Q: What surface of the target does the binder cover?

A: A mostly helical patch of a bacterial HEPN domain-containing protein, with aromatic and aliphatic side chains among lysines and other polar residues. The structures, and the effect of every sequence change, are computed rather than measured.

Q: Here is the target: MSNLDEILTLTLKKANDKLKAAKIDLENNLYDDSASRSYYAVYHFISAILLTKELSFSSHNQTLGAFNKEFVHQGIFPKNFTKMIYQLFSARETGDYDIRSDINKEKAVQYLDNASIIVAEIHKYLTDQGFIK

And the starting design, a 67-residue minibinder: MTIEELIAIAEEMLANPGPIDADEPKYRILAEAFFESPDIDDEVQANPFSGKDFVRAYLKKLREEAQ

Predicted structure:
């Protein structure tokens, strides 16, 4: 197993663990926390897939921007991923830093569903390309 | 929000020196308007994470629509 394959496999596990934690938060009416975990599941897995292009960044904007450029805009993932990722990013910013946050159950469910789709599609891509089993 | 109001916000953000803070409410306003635009998918590949590059690209589109 290559070093990259191990990193991708471990990061997938962490992304799935964060999605599980987001669902637990949602079930306990902790909608801001659920949205934040949904975002971070996607963010960290996107950071990992960028390693297949030998790209790594320390900022969220550079990381998400590079994913749009190298994957979504290349047609590897659906065009609506850009909007879904931006909505997750924006929800995390609001939930973490805005005491007037109004993330309700319906929004938190949508964020978790979208995060799950993105993680699943990236997982499928990595498997199809032979980066992970 | 009107096209003219969006143009004013974009111009203000570009006039400020330095990089755009992604947390800034005015940047969020522009990005949300962009994703609600009916013409988004036809002519401009969206990258709402590219800071001033995004604002410049969207401002150009807004000015074209205002004509």
């Amino acid at each position: 197993m290559s070093n990259l394959d191990e990193i991708l496999t471990l990061t997938l596990k962490k992304a799935n663990d964060k999605l599980k934690a987001a669902k637990i938060d949602l079930e306990n009416n902790l909608y801001d926390d659920s949205a934040s975990r949904s975002y971070y599941a996607v963010y960290h897995f996107i950071s990992a897939i960028l390693l297949t292009k030998e790209l790594s960044f320390s900022s969220h904007n550079q990381t998400l921007g590079a994913f749009n450029k190298e994957f979504v805009h290349q047609g590897i993932f659906p065009k609506n991923f850009t909007k879904m990722i931006y909505q997750l990013f924006s929800a995390r910013e609001t939930g973490d830093y805005d005491i007037r946050s109004d993330i309700n159950k319906e929004k938190a469910v949508q964020y978790l569903d979208n995060a799950s789709i993105i993680v699943a599609e990236i997982h499928k891509y990595l498997t199809d390309q032979g980066f992970i089993k | 929000m009107t096209i003219e109001e969006l143009i004013a916000i974009a111009e203000e953000m570009l006039a400020n020196p330095g990089p755009i803070d992604a947390d800034e409410p005015k940047y969020r306003i522009l990005a949300e308007a962009f994703f609600e635009s009916p013409d988004i998918d036809d002519e401009v590949q969206a990258n709402p994470f590219s800071g001033k590059d995004f604002v410049r690209a969207y401002l150009k589109k807004l000015r074209e629509e205002a004509q």

Each round alters the template, the best design so far. Does the binder's Y27K gain or lose affinity?

A: Neither; predicted affinity is about the same. Y27, in helix 2, has no steady contact, and lysine only grazes target Y86. Binder E36 gains a salt bridge to K83 while A46 and N47 lose hydrogen bonds. The template stays.

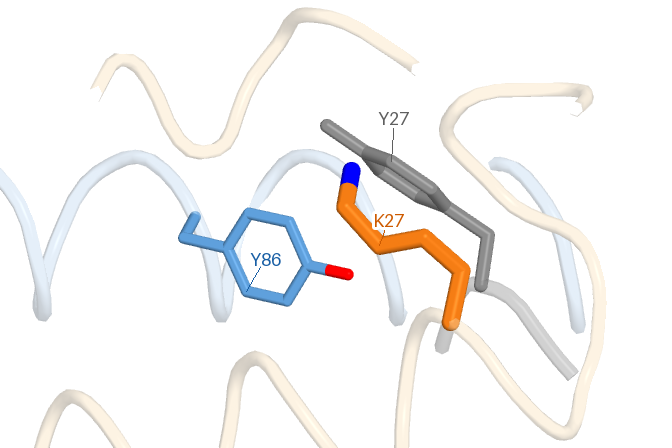
Y27K beside target Y86, with the old side chain gray, the new one orange and target residues blue. Here and below, any dashes link polar atoms that lie close in one sampled model; the description keeps to bonds found in a majority of the models.

Q: Before I order F35M, D41G and F49W together, do they hurt binding?

A: No, they are predicted to be essentially neutral, so the template stands. In helix 2, M35 keeps phenylalanine's contacts with target K83 and Y86 but loses T82. Loop residue 41 gives up only a marginal touch on K79. In the loop after helix 3, W49 still covers target N61, L64, G65, I85 and Y86, trading F89 for N68. This patch seems to accept another large aromatic.

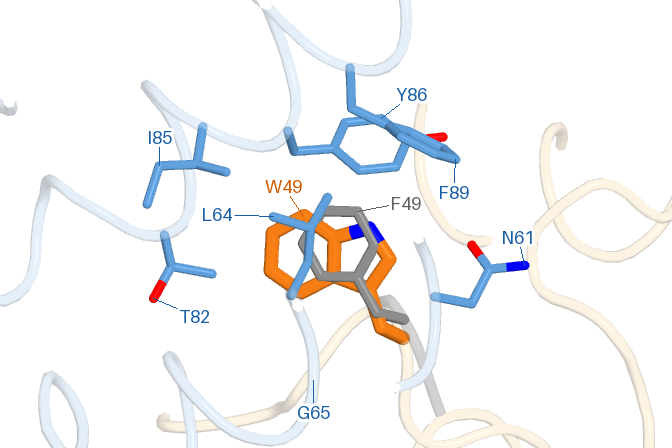
F49W among target N61, L64, G65, T82, I85, Y86 and F89.

Q: Is the variant with D41Q, Q45S and F49L a stronger binder?

A: No, it is predicted to be weaker, with no reliable placement on the target. Serine may be too short to replace the hydrogen bond from Q45, in helix 3, to the backbone of target H73, and leucine offers less surface than F49. This round cannot separate the substitutions.

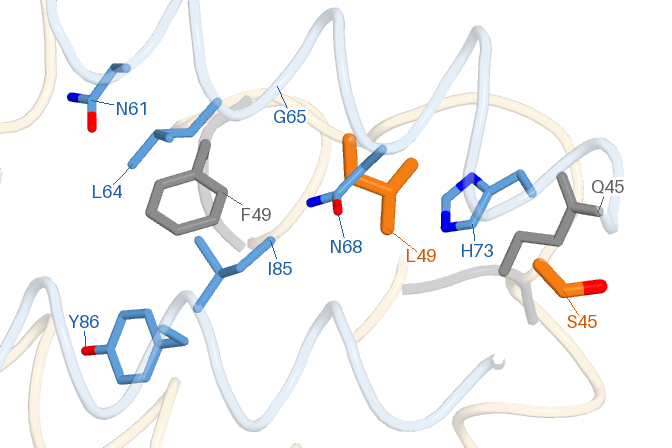
F49L and Q45S overlaid on the template's pose, near target L64, G65, H73 and Y86.

Q: Characterise the outcome of F35L, A46R and P48K.

A: Severely impaired binding is predicted, and the pose is uncertain. In the template, F35 and loop residue P48 both rest on target T82 and Y86, while the backbone of A46 bonds to H73. Removing a ring and adding two positive charges near target lysines could each contribute.

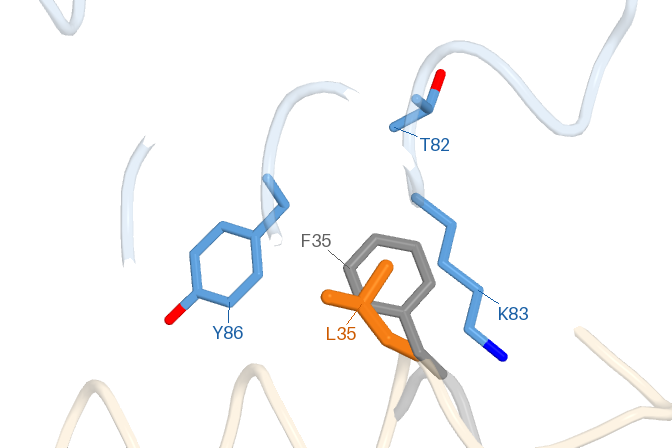
F35L overlaid on the template's pose, beside target T82, K83 and Y86.

Q: Does A22S bind less or more avidly than the template?

A: About equally, by prediction, and it is not kept. Loop residue A22 lies against target F89; serine instead brushes N61, and binder D23 loses contact with E93. These contacts appear to matter little.

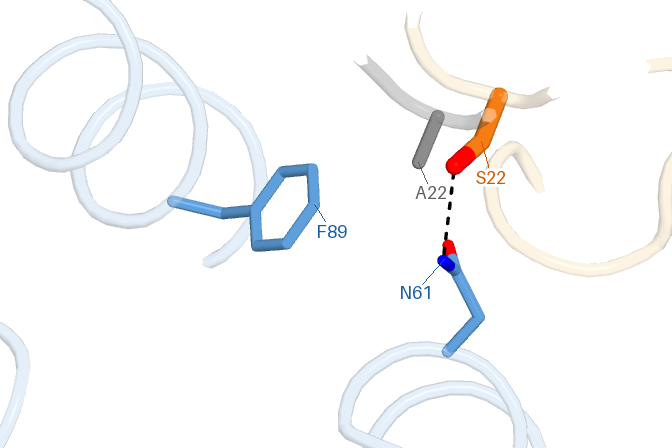
A22S near target N61 and F89.

Q: Do F35W, N47Y and P48W gain or lose affinity?

A: They lose predicted affinity, and no dependable pose emerges. N47, in helix 3, hydrogen-bonds to target N68 and the G65 backbone, which tyrosine is unlikely to reproduce. Tryptophans at both 35 and 48 may also crowd target T82 and Y86.

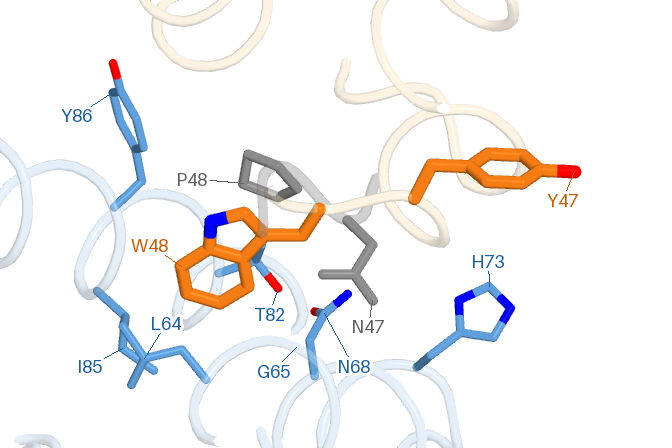
P48W and N47Y near target G65, N68, H73, T82 and Y86.

Q: Would A31I, F35Y and N47I hurt binding?

A: Yes, predicted binding suffers, and the binder's placement is unclear. A31, in helix 2, and F35 both touch target Y86, and both grow here. Isoleucine also lacks the hydrogen-bonding amide of N47. Any of these could be responsible.

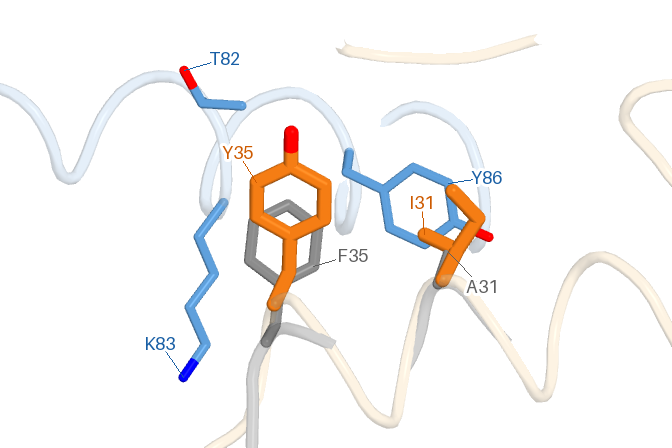
F35Y and A31I overlaid on the template's pose, beside target T82, K83 and Y86.

Q: Is F49L alone a stronger binder?

A: No, it is modelled as weaker, without a trustworthy pose. The F49 ring spans the target from L64 and G65 to I85, Y86 and F89. Leucine is hydrophobic too, but probably cannot fill that space.

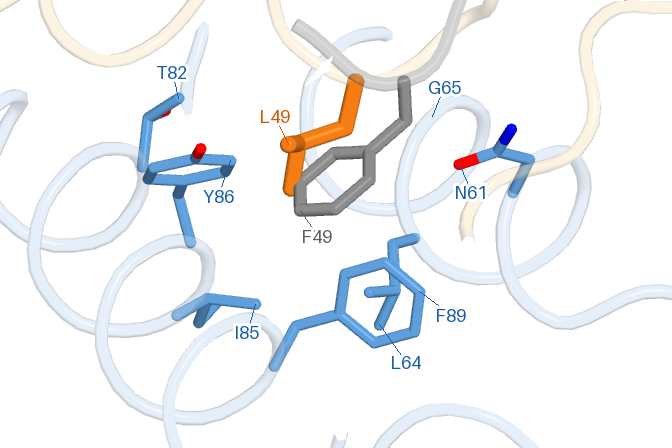
F49L among target N61, L64, G65, T82, I85, Y86 and F89.

Q: Characterise R28S with F35W and Q45T.

A: Impaired predicted binding, with no settled pose. R28, in helix 2, hydrogen-bonds to target S90 and T94, and Q45 to H73. Shorter side chains may fall short of those partners, though extra bulk at 35 could matter too.

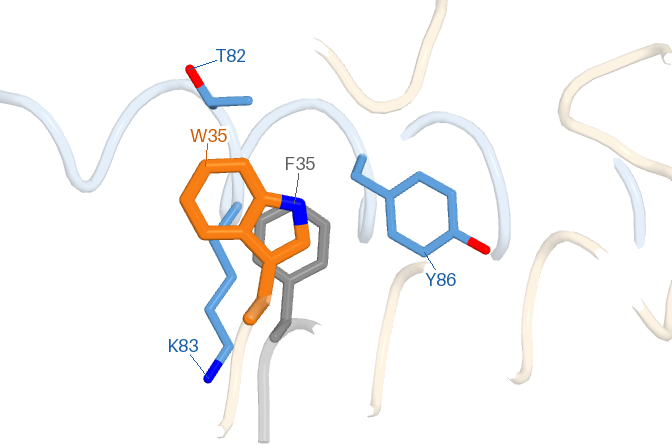
F35W beside target T82, K83 and Y86.

Q: Does F49V bind less or more avidly?

A: Far less avidly, the prediction says, and it cannot be placed with confidence. Valine is smaller than leucine and fares worse, suggesting that the patch around target L64 and I85 needs broad coverage.

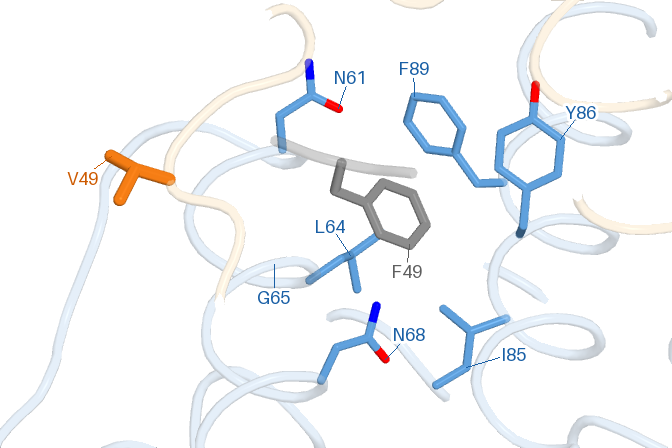
F49V overlaid on the template's pose, near target L64, G65, I85, Y86 and F89.

Q: Does P48L gain or lose affinity?

A: It gains a great deal of predicted affinity and becomes the template. Leucine touches the same target residues as proline, T82 and Y86, but its neighbours shift. The backbones of binder Q45 and A46 now bond to target N68, and Q45 meets T82, while the A46 bond to H73 and the N47 bonds to G65 and N68 disappear. Leucine may fit more snugly, and removing proline's ring may let the backbone settle differently.

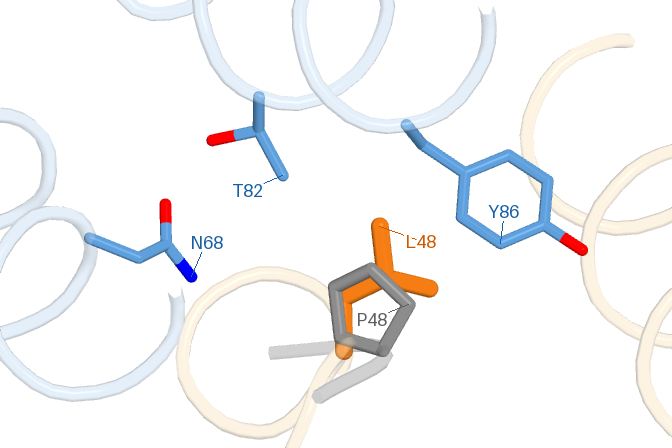
P48L beside target N68, T82 and Y86.

Q: Before I order G18E, Q45L and S50D, do they hurt binding?

A: No, they are predicted to help, and all three join the template. Loop residue 50 goes from skimming target K69 to forming a salt bridge with it, and binder N47 bonds to K69 too. L45 keeps the backbone bond to N68 and the contact with T82; loop residue 18 has no steady contact before or after. Binder F49 trades F89 for N68, and R28 loses its earlier bonds to S90 and T94, holding the S90 backbone instead. The charge pair is a plausible cause, but it is not isolated.

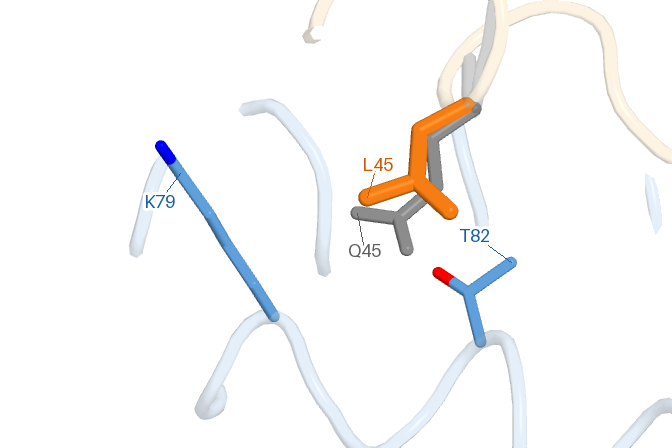
Q45L near target K79 and T82.

Q: Is the variant with F35K, L45N and D50P a stronger binder?

A: No, it is predicted to be much weaker, with no convincing pose. Lysine puts positive charge beside target K83, asparagine replaces a nonpolar contact with T82, and proline cannot form the salt bridge to K69. Their shares of the loss are unknown.

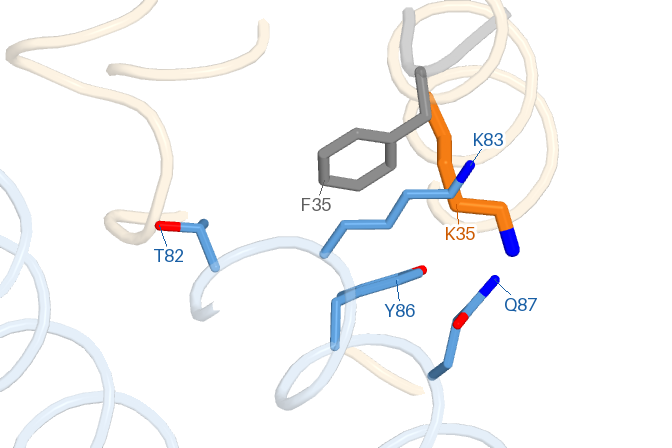
F35K overlaid on the template's pose, near target T82, K83, Y86 and Q87.

Q: Characterise D21S, R28E and D50Q.

A: Greatly impaired binding, as modelled. Loop residue 21 loses its hydrogen bond to target N61. Q50 only grazes N61 and G65, and both it and binder N47 let go of K69. E28 bonds to S90 and removes a like charge near target R92, but that apparently does not compensate.

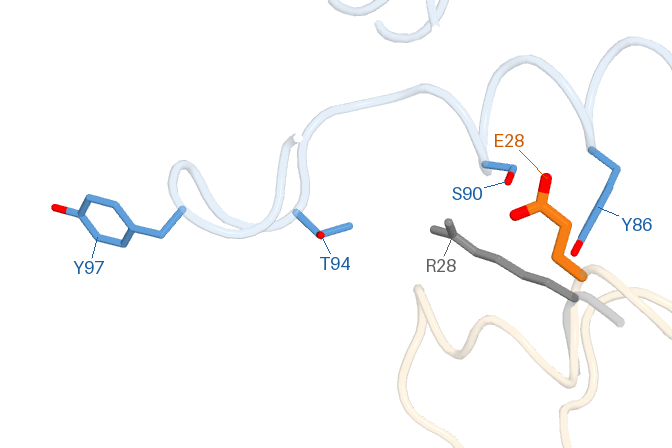
R28E near target Y86, S90, T94 and Y97.

Q: Does A31V bind less or more avidly?

A: About equally in the prediction, so the template keeps alanine. Valine also rests on target Y86, while binder D21 loses its bond to N61. There seems to be room for a little more bulk, but no reward.

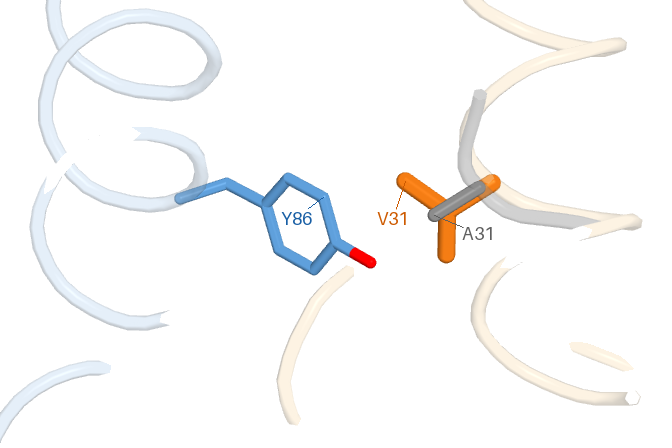
A31V against target Y86.

Q: Do P19E, A22S and F49Y gain or lose affinity?

A: They lose predicted affinity. Loop residue 19 has no steady contact either way, and S22 leaves target F89 to bond with N61 and Y86. Y49 bonds to the backbone of T82 and Y86 but loses I85, and binder N47 releases K69. A22S was neutral on an earlier template, so suspicion falls on a hydroxyl in a largely nonpolar site, or on losing proline's rigidity.

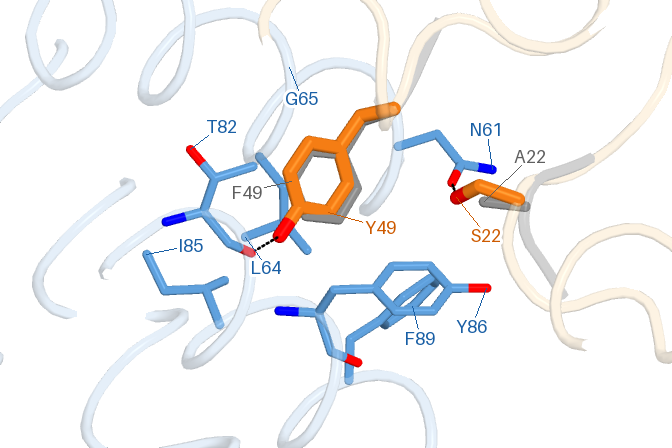
F49Y and A22S near target N61, L64, T82, I85, Y86 and F89.

Q: Would F49E hurt binding?

A: Yes, predicted binding suffers badly, and the pose becomes unreliable. Glutamate removes the ring and brings a charge to target L64, I85 and Y86, where shedding its water is probably costly.

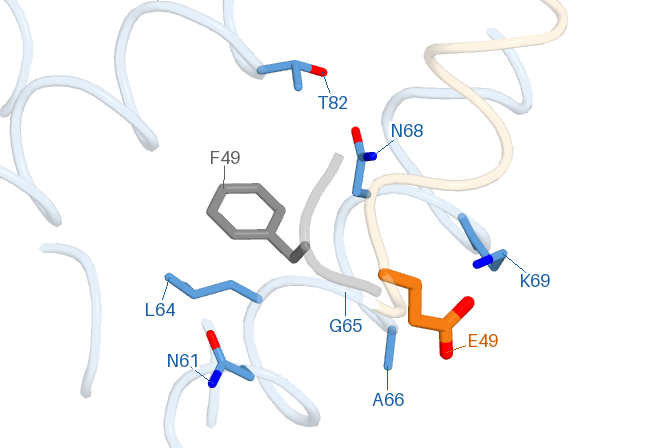
F49E overlaid on the template's pose, near target L64, G65, N68, K69 and T82.

Q: Is the variant with A22V, D42L and L45Y a stronger binder?

A: No, it is predicted to be far weaker. V22 adds contacts with target N61 and Y86, and Y45 bonds to the backbone of K79 and K83. But L42, in helix 3, merely leans on K79 where aspartate formed a salt bridge, and binder D21 and N47 lose their bonds to N61 and K69. Those polar losses may outweigh the additions.

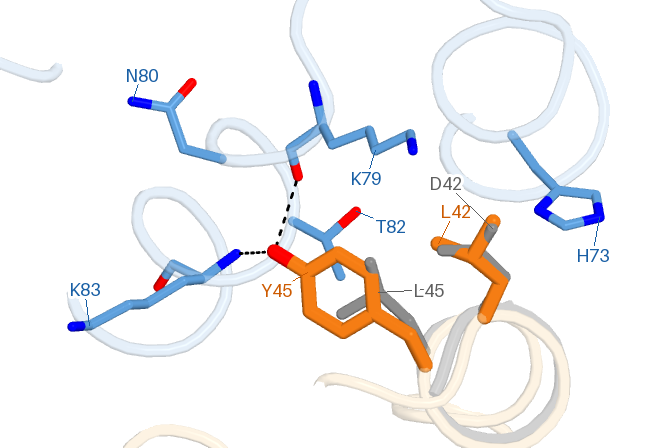
L45Y and D42L near target H73, K79, N80, T82 and K83.

Q: Which design is best overall?

A: The one carrying P48L, G18E, Q45L and S50D, with a confidently modelled interface and far better predicted binding than the start: MTIEELIAIAEEMLANPEPIDADEPKYRILAEAFFESPDIDDEVLANLFDGKDFVRAYLKKLREEAQ

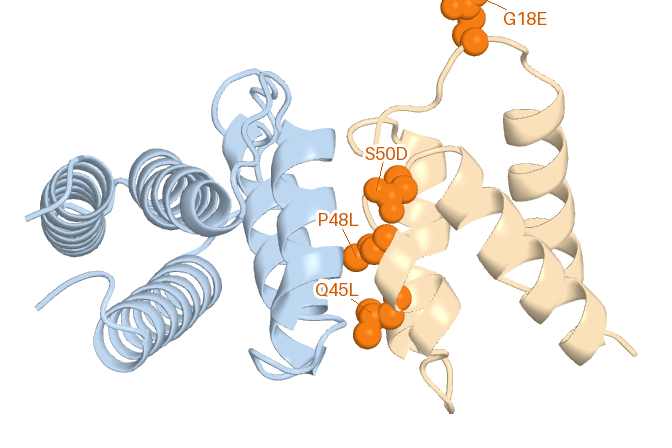
The final complex, with the target pale blue, the binder pale orange and side chains that differ from the start as orange spheres.

Q: What does this target want from a binder?

A: The predictions favor a hydrophobic centre: phenylalanine at binder position 49 against target L64, G65, I85 and Y86, and leucine at 48 against T82 and Y86. Tryptophan at 49 and methionine at 35 appear tolerable, at least together. F35 and a small nonpolar residue at 31 complete the cover of Y86, while the backbone at 45 and 46 bonds to N68.

Around that centre, they favor acids facing the target's positive charges: D50 with K69, supported by N47, D42 with K79, and D23 with R92. These are less certain, since none is changed alone.

The clearest things to avoid are smaller aliphatic side chains or a negative charge at 49. Combinations that break the salt bridges to K69 or K79 also fare poorly, even when they add contacts elsewhere.